Q: The target is a flavodoxin family protein from Comamonadaceae, possibly just one domain of it, with this sequence: MDSILVVHYSLSGVSRRVAQLLASHHGWPLGTIEDRRPRVGLRGTWRCVLDSLLDRQPRIRYRGPVPEEFRTVVLVAPIWMYRLAAPMRSFLHEHRLRRVAVVVTMGSAGASNAFAEVHRITGKAPVATLALTAHEVESGSGTGRLIEMGLRLRPGHATVHQDAAGHAIAPPAAGARPR

The starting minibinder is: SAELEQLLREMLRARRRLLELMREFRREIRHPTSRAGQADARAGYRRHRRTLHLMNAYIRELERRIAQ

Co-folded model of the target and the binder:
């Protein structure tokens, strides 16, 4: 329980909302990635685009618990131009994480690429992934999927097997405690 | 000013990269690795084409300001 940390970067507030919801629901601590230079106005908007297209690692400030002390870190960030937002990429280059889960916001387009980027930078495949649009966050329609993903990360939580139609099939009972 | 000229150079580099990505999206659209991959590439192509349009307009504005 206390071995899970949520780390987020947000420009518009959408990813912050997702990270705050996830952390508060499960009682997990929250860490925040901040830009060292604000991204405001027309130049700030183009800086986001340029950082993605030119593969830049902007300078960041991290506020929160030490990420390496946690078994699992849940990364929450937007997608910019088909890529994981550059400040989160900088964070991943600056920290050695044991296990990661990834929630991306604002884009069905580029989610698979962003998950692959996390794998490339950390050397580890994410243990869970989720993509939410801004609409799903703002309307609340994505909340159930977010909470369920968090439940799968908790220690001792059994994975539910599914058949081809998607119906849950209980895992084998050997050694398992009832839920 | 030097600030505007640096920004213009960065925008031109970014445009080259964006055009490369659009070619990659077109290849996936024409020869998809999966149905989901094709759909993602179509969305990516449309997003980048919109960005290219705005980028060209911004590049022209920077060129005008530098020429003043």
């Amino acid at each position: 329980m206390d071995s899970i940390l949520v780390v987020h970067y947000s420009l518009s507030g959408v990813s912050r909302r997702v990270a705050q919801l996830l952390a508060s629901h499960h009682g997990w601590p929250l860490g925040t990635i901040e830009d060292r230079r604000p991204r405001v106005g027309l130049r700030g908007t183009w800086r986001c685009v340029l950082d993605s297209l030119l593969d830049r690692q902007p300078r960041i400030r991290y506020r929160g618990p030490v990420p390496e002390e946690f078994r699992t870190v849940v990364l929450v960030a937007p997608i910019w131009m088909y890529r994981l937002a550059a400040p989160m990429r900088s964070f991943l280059h600056e920290h050695r994480l044991r296990r990661v889960a990834v929630v991306v916001t604002m884009g069905s387009a580029g989610a698979s690429n962003a998950f692959a980027e996390v794998h490339r930078i950390t050397g580890k495949a994410p243990v869970a992934t989720l993509a939410l649009t801004a609409h799903e966050v703002e309307s609340g329609s994505g909340t159930g999927r977010l909470i369920e993903m968090g439940l799968r990360l908790r220690p001792g939580h059994a994975t539910v097997h599914q058949d081809a139609a998607g119906h849950a099939i209980a895992p084998p009972a050997a050694g398992a405690r009832p839920r | 000013s030097a600030e505007l000229e640096q920004l213009l150079r960065e925008m031109l580099r970014a445009r080259r990269r964006l055009l490369e990505l659009m070619r990659e999206f077109r290849r996936e659209i024409r020869h998809p690795t999966s149905r989901a991959g094709q759909a993602d590439a179509r969305a990516g192509y449309r997003r980048h084409r919109r960005t290219l349009h705005l980028m060209n307009a911004y590049i022209r504005e920077l060129e005008r300001r530098i020429a003043q």

A: Every structure and outcome here comes from a computational prediction, and none has been tested in the laboratory.

Q: The first round makes two swaps in the binder, R17→H and L54→I. R17, in the first helix, rests against the target's L53, and L54, in the second, lies on the target's W46. What happens?

A: The variant is a much poorer predicted binder, with no reliable placement on the target. Histidine lacks arginine's long, flexible stem, and isoleucine branches closer to the backbone than leucine, so either might spoil the fit. The starting sequence remains the working design.

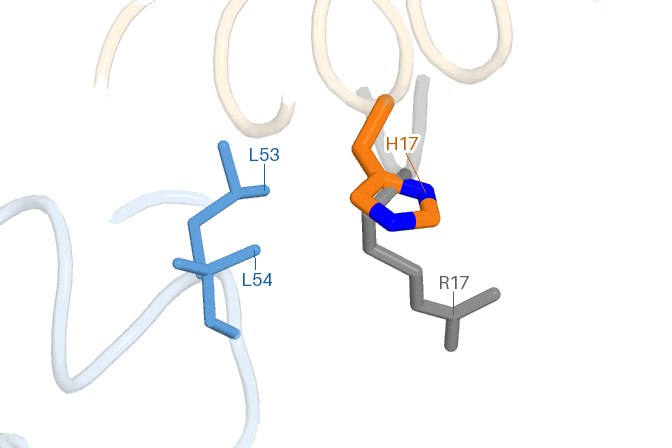
The R17→H swap near the target's L53 and L54, with the old side chain in gray, the new one in orange and target residues in blue. Here and below, any dashes link polar atoms that lie close in one sampled model; the description keeps to bonds found in a majority of the models.

Q: What about E3→R with E10→I, both in the binder's first helix? E3 has no lasting contact, while E10 forms a salt bridge with the target's R56.

A: This pair also makes a far poorer predicted binder and is dropped. I10 lies against the target's L50, but the salt bridge is gone, and R3 brings positive charge near the target's R43. The binder's D40 and T51 also lose their packing on the target's Y82 and W46, respectively. Both swaps plausibly worsen the charge match.

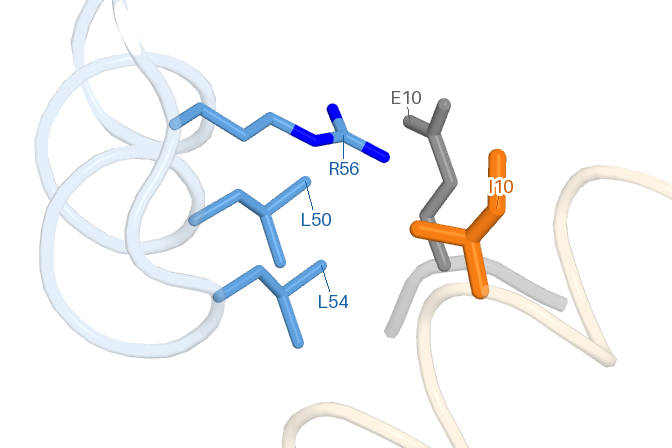
The E10→I swap with the target's L50, L54 and R56.

Q: Next come L7→E and T51→V. The binder's L7 only grazes the target's R43 and L50, and T51, in the second helix, sits against the target's W46 and M81.

A: The result is a better predicted binder, and it becomes the working design. E7 forms a salt bridge with the target's R43, V51 keeps threonine's partners, and the binder's A14 gains contact with the target's L50. Valine resembles threonine in shape but has a methyl in place of the hydroxyl, which should suit these greasy neighbors. Either swap, or both, could account for the gain.

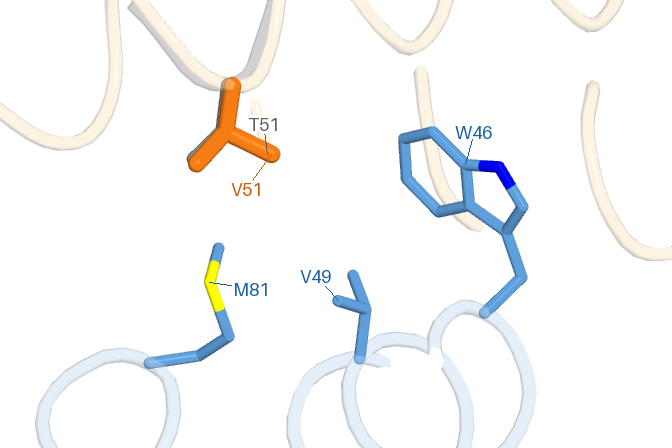
The T51→V swap with the target's W46, V49 and M81.

Q: How do R13→A and R17→Y fare? The binder's R13 sits near a like charge, the target's R56, and R17 leans on the target's L53.

A: Together they give a much poorer predicted binder that finds no dependable pose, so neither stays. Removing a repulsion sounds helpful, but arginine's stem can also cover hydrophobic surface, and a rigid tyrosine ring may fit badly at 17. The two effects cannot be separated.

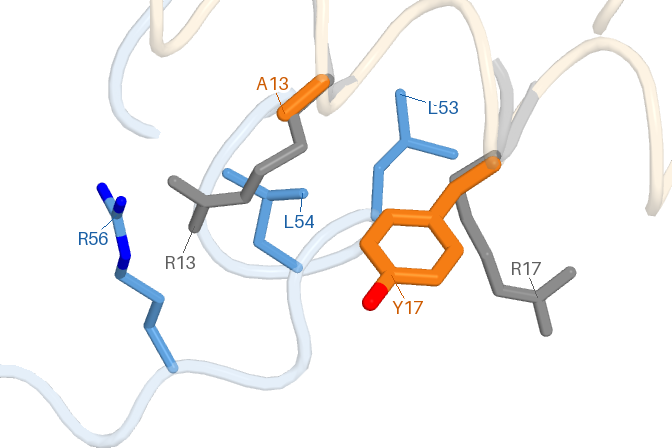
R17→Y and R13→A, with the variant laid onto the earlier design's pose, near the target's L53, L54 and R56.

Q: The next round pairs E7→I with D40→N. The binder's E7 bridges to the target's R43. D40, in the second helix, packs against the target's Y82 and hydrogen-bonds to both that residue and the backbone of the target's G110.

A: That variant is a far poorer predicted binder and is set aside. I7 merely brushes the target's R43, and N40 holds no stable contact. Asparagine is about aspartate's size, but it is neutral and trades an acceptor oxygen for a donor group. Losing the polar links at either site could explain the drop.

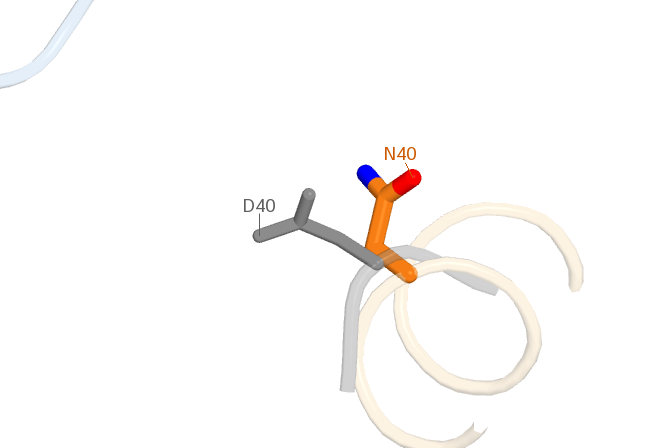
The D40→N swap, with the old binder laid onto the new pose and no target residue close enough to draw.

Q: And M11→T alone? This methionine in the binder's first helix nestles against the target's W46 and L50.

A: That one swap yields a much poorer predicted binder, with no trustworthy pose. Threonine is short, polar and less suited to a helix, so it probably cannot fill the hydrophobic space that methionine reaches. M11 stays.

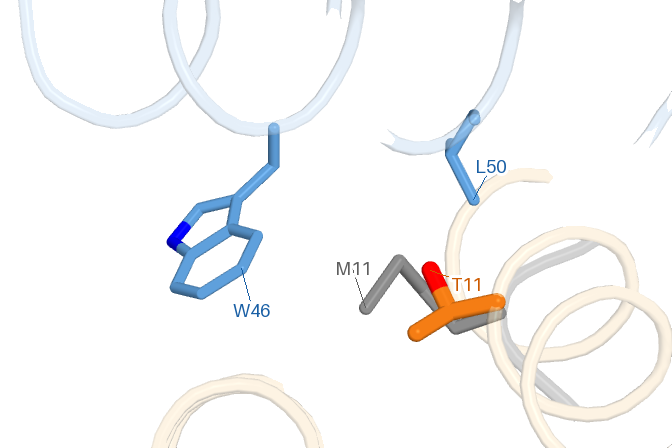
The M11→T swap with the target's W46 and L50.

Q: What does G44→A do? This glycine in the binder's second helix makes only faint contact with the target's A109.

A: With alanine there, the design is a better predicted binder and takes over as the working design. The added methyl rests on the target's Y82. It likely fills a small gap, and alanine may also steady the helix, being less flexible than glycine.

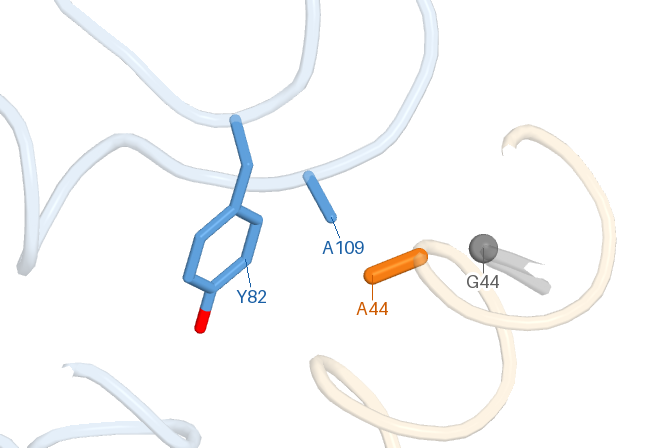
The G44→A swap with the target's Y82 and A109.

Q: Now take R17→M and D40→W. The binder's R17 only skims the target's L53 at this stage, while D40 has its hydrogen bonds to the target's Y82 and G110.

A: A far poorer predicted binder results, with no convincing placement, and both swaps are discarded. Tryptophan cannot accept hydrogen bonds as aspartate does and may crowd the target's loops. Methionine could contribute too, though its own effect is unknown.

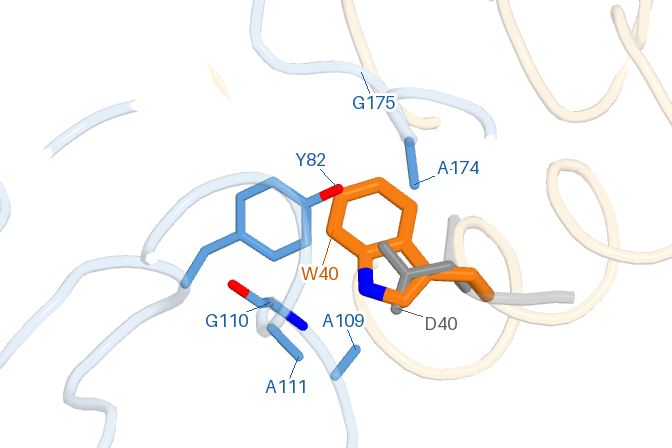
The D40→W swap, with the variant laid onto the earlier design's pose, near the target's Y82, A109, G110, A111, A174 and G175.

Q: E10→I returns, this time with S34→V. The binder's E10 still pairs with the target's R56, and S34, in the binder's loop, makes no regular contact.

A: This is a poorer predicted binder, so the working design stands. I10 again meets the target's L50, but the binder's A14 loses contact with the target's L50 and L53. V34 stays clear of the target. Both rounds with I10 suggest that hydrophobic contact is a poor trade for the salt bridge, although neither tests it alone.

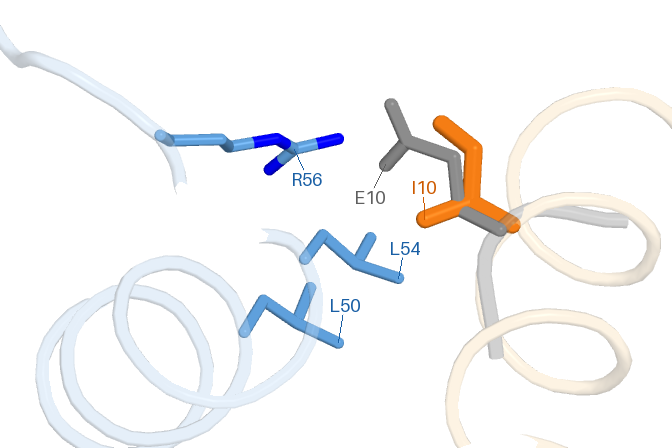
The E10→I swap beside the target's L50, L54 and R56.

Q: What about Y58→N? This tyrosine in the binder's second helix lies across the target's L42 and W46.

A: Asparagine makes it a much poorer predicted binder, and Y58 is kept. N58 still touches the target's W46 but not L42, and the binder's V51 loses W46 as well. A new contact between the binder's L21 and the target's Y82 does not compensate. A small amide probably cannot cover the surface that the ring does.

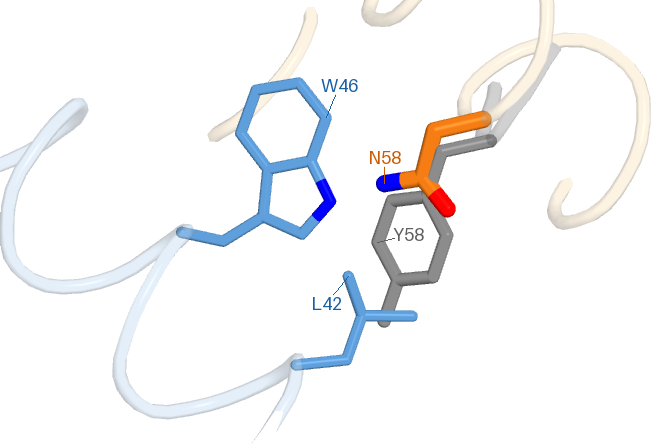
The Y58→N swap with the target's L42 and W46.

Q: Another round combines E7→D and L18→Y in the binder's first helix. E7 has its salt bridge to the target's R43, and L18 presses on the target's L53.

A: The combination is a far poorer predicted binder, lacks a credible pose and is not kept. Aspartate preserves the charge but may fall short of the arginine, while tyrosine may be too bulky for leucine's place.

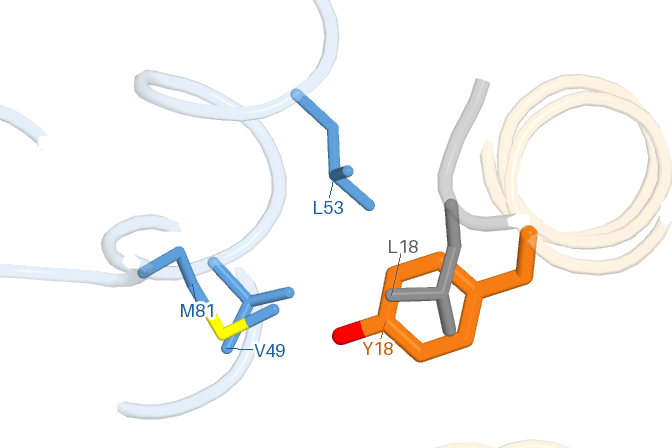
The L18→Y swap with the target's V49, L53 and M81.

Q: How does D40→S do by itself, given that the binder's aspartate hydrogen-bonds to the target's Y82 and G110?

A: It is a much poorer predicted binder, so D40 remains. S40 makes just a glancing contact with the target's A109, and the hydrogen bonds vanish. This isolates position 40 and suggests that the carboxylate's reach and accepting oxygens matter, which fits the rounds with asparagine and tryptophan too.

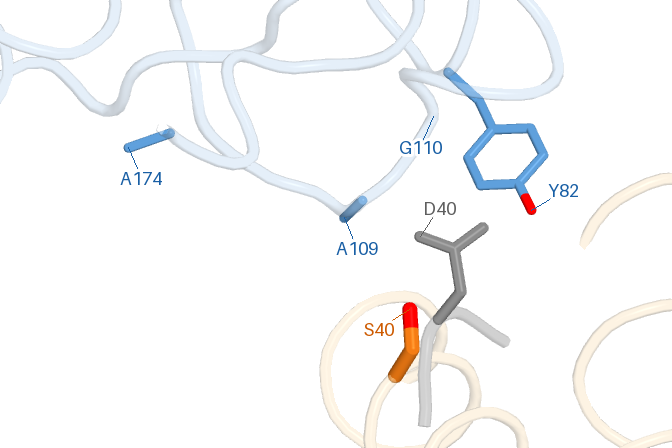
The D40→S swap with the target's Y82, A109, G110 and A174.

Q: Then there are E10→D and R47→E. The binder's E10 bridges to the target's R56, and R47, in the second helix, lightly touches the target's G107 and S108.

A: These produce a better predicted binder, the new working design. D10 keeps the salt bridge, and E47 just grazes the target's S108, so the contacts do not explain the gain. The shorter acid might hold the bridge more firmly, or shedding positive charge might help against an arginine-rich target.

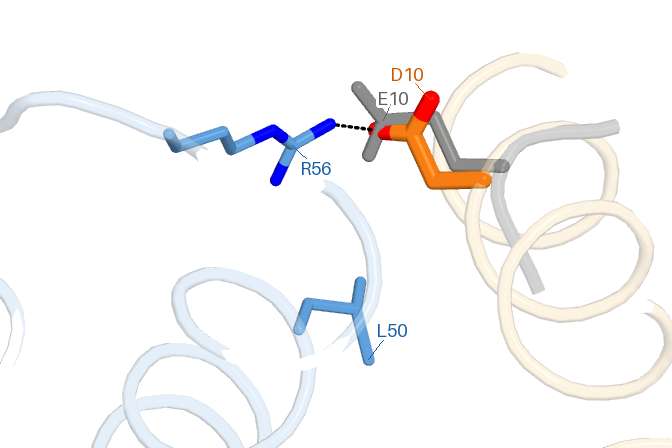
The E10→D swap with the target's L50 and R56.

Q: What follows from E47→G, where the binder's glutamate hardly reaches the target's S108?

A: The variant is about as good a predicted binder, and the working design keeps E47. G47 has no persistent contact. Glutamate itself seems to add little, so the previous gain more likely comes from D10, from removing R47, or from both.

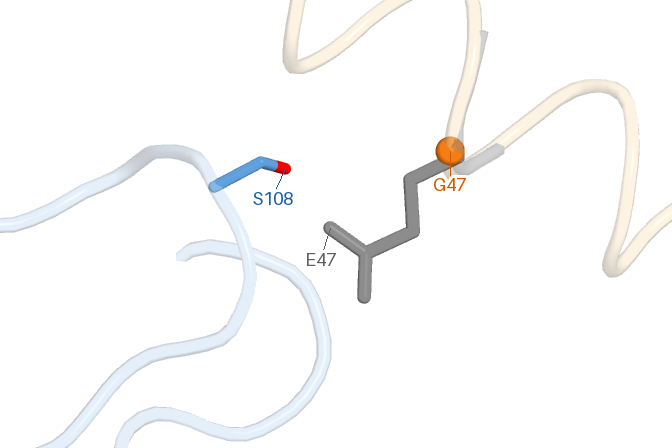
The E47→G swap with the target's S108.

Q: And L18→Y with Y58→H? The binder's L18 sits on the target's L53, and Y58 covers the target's L42 and W46.

A: The pair makes a far poorer predicted binder with no settled pose, and it is left behind. Histidine is smaller and more polar than tyrosine, so it may cover that patch less well. Y18 could again be too large, but it is never tried alone.

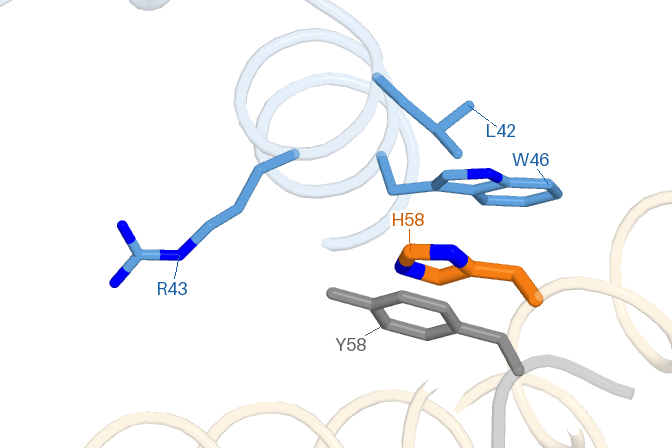
The Y58→H swap with the target's L42, R43 and W46.

Q: Which design comes out best overall?

A: The one carrying L7→E, E10→D, G44→A, R47→E and T51→V. It is a far better predicted binder than the start, and its interface is modelled with confidence: SAELEQELRDMLRARRRLLELMREFRREIRHPTSRAGQADARAAYREHRRVLHLMNAYIRELERRIAQ

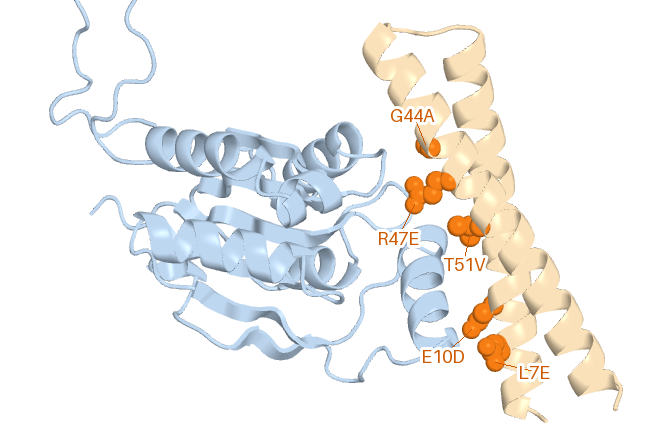
The whole final complex, with the target in pale blue, the binder in pale orange and side chains that differ from the start as orange spheres.

Q: What does this target want from a binder?

A: The predictions favor hydrophobic cover for the target's L42, W46, L50, L53, L54 and M81. The binder supplies it with M11, A14 and L18 on the first helix, helped by the stems of R13 and R17, and with H48, V51, L54, M55 and Y58 on the second. Single swaps support a long nonpolar side chain at 11 and a large ring at 58.

Around that patch, they favor acids at binder positions 7 and 10, facing the target's R43 and R56. They also favor aspartate at 40, bonding to the target's Y82 and G110, and alanine over glycine at 44, which joins the binder's F25 against that tyrosine. Position 47 tolerates glutamate or glycine.

They argue against small polar replacements at 11 and 58 and against giving up D40. With less certainty, since those swaps come in pairs, they also disfavor removing the acids at 7 and 10, replacing R17, enlarging L18 or adding positive charge near the target's R43.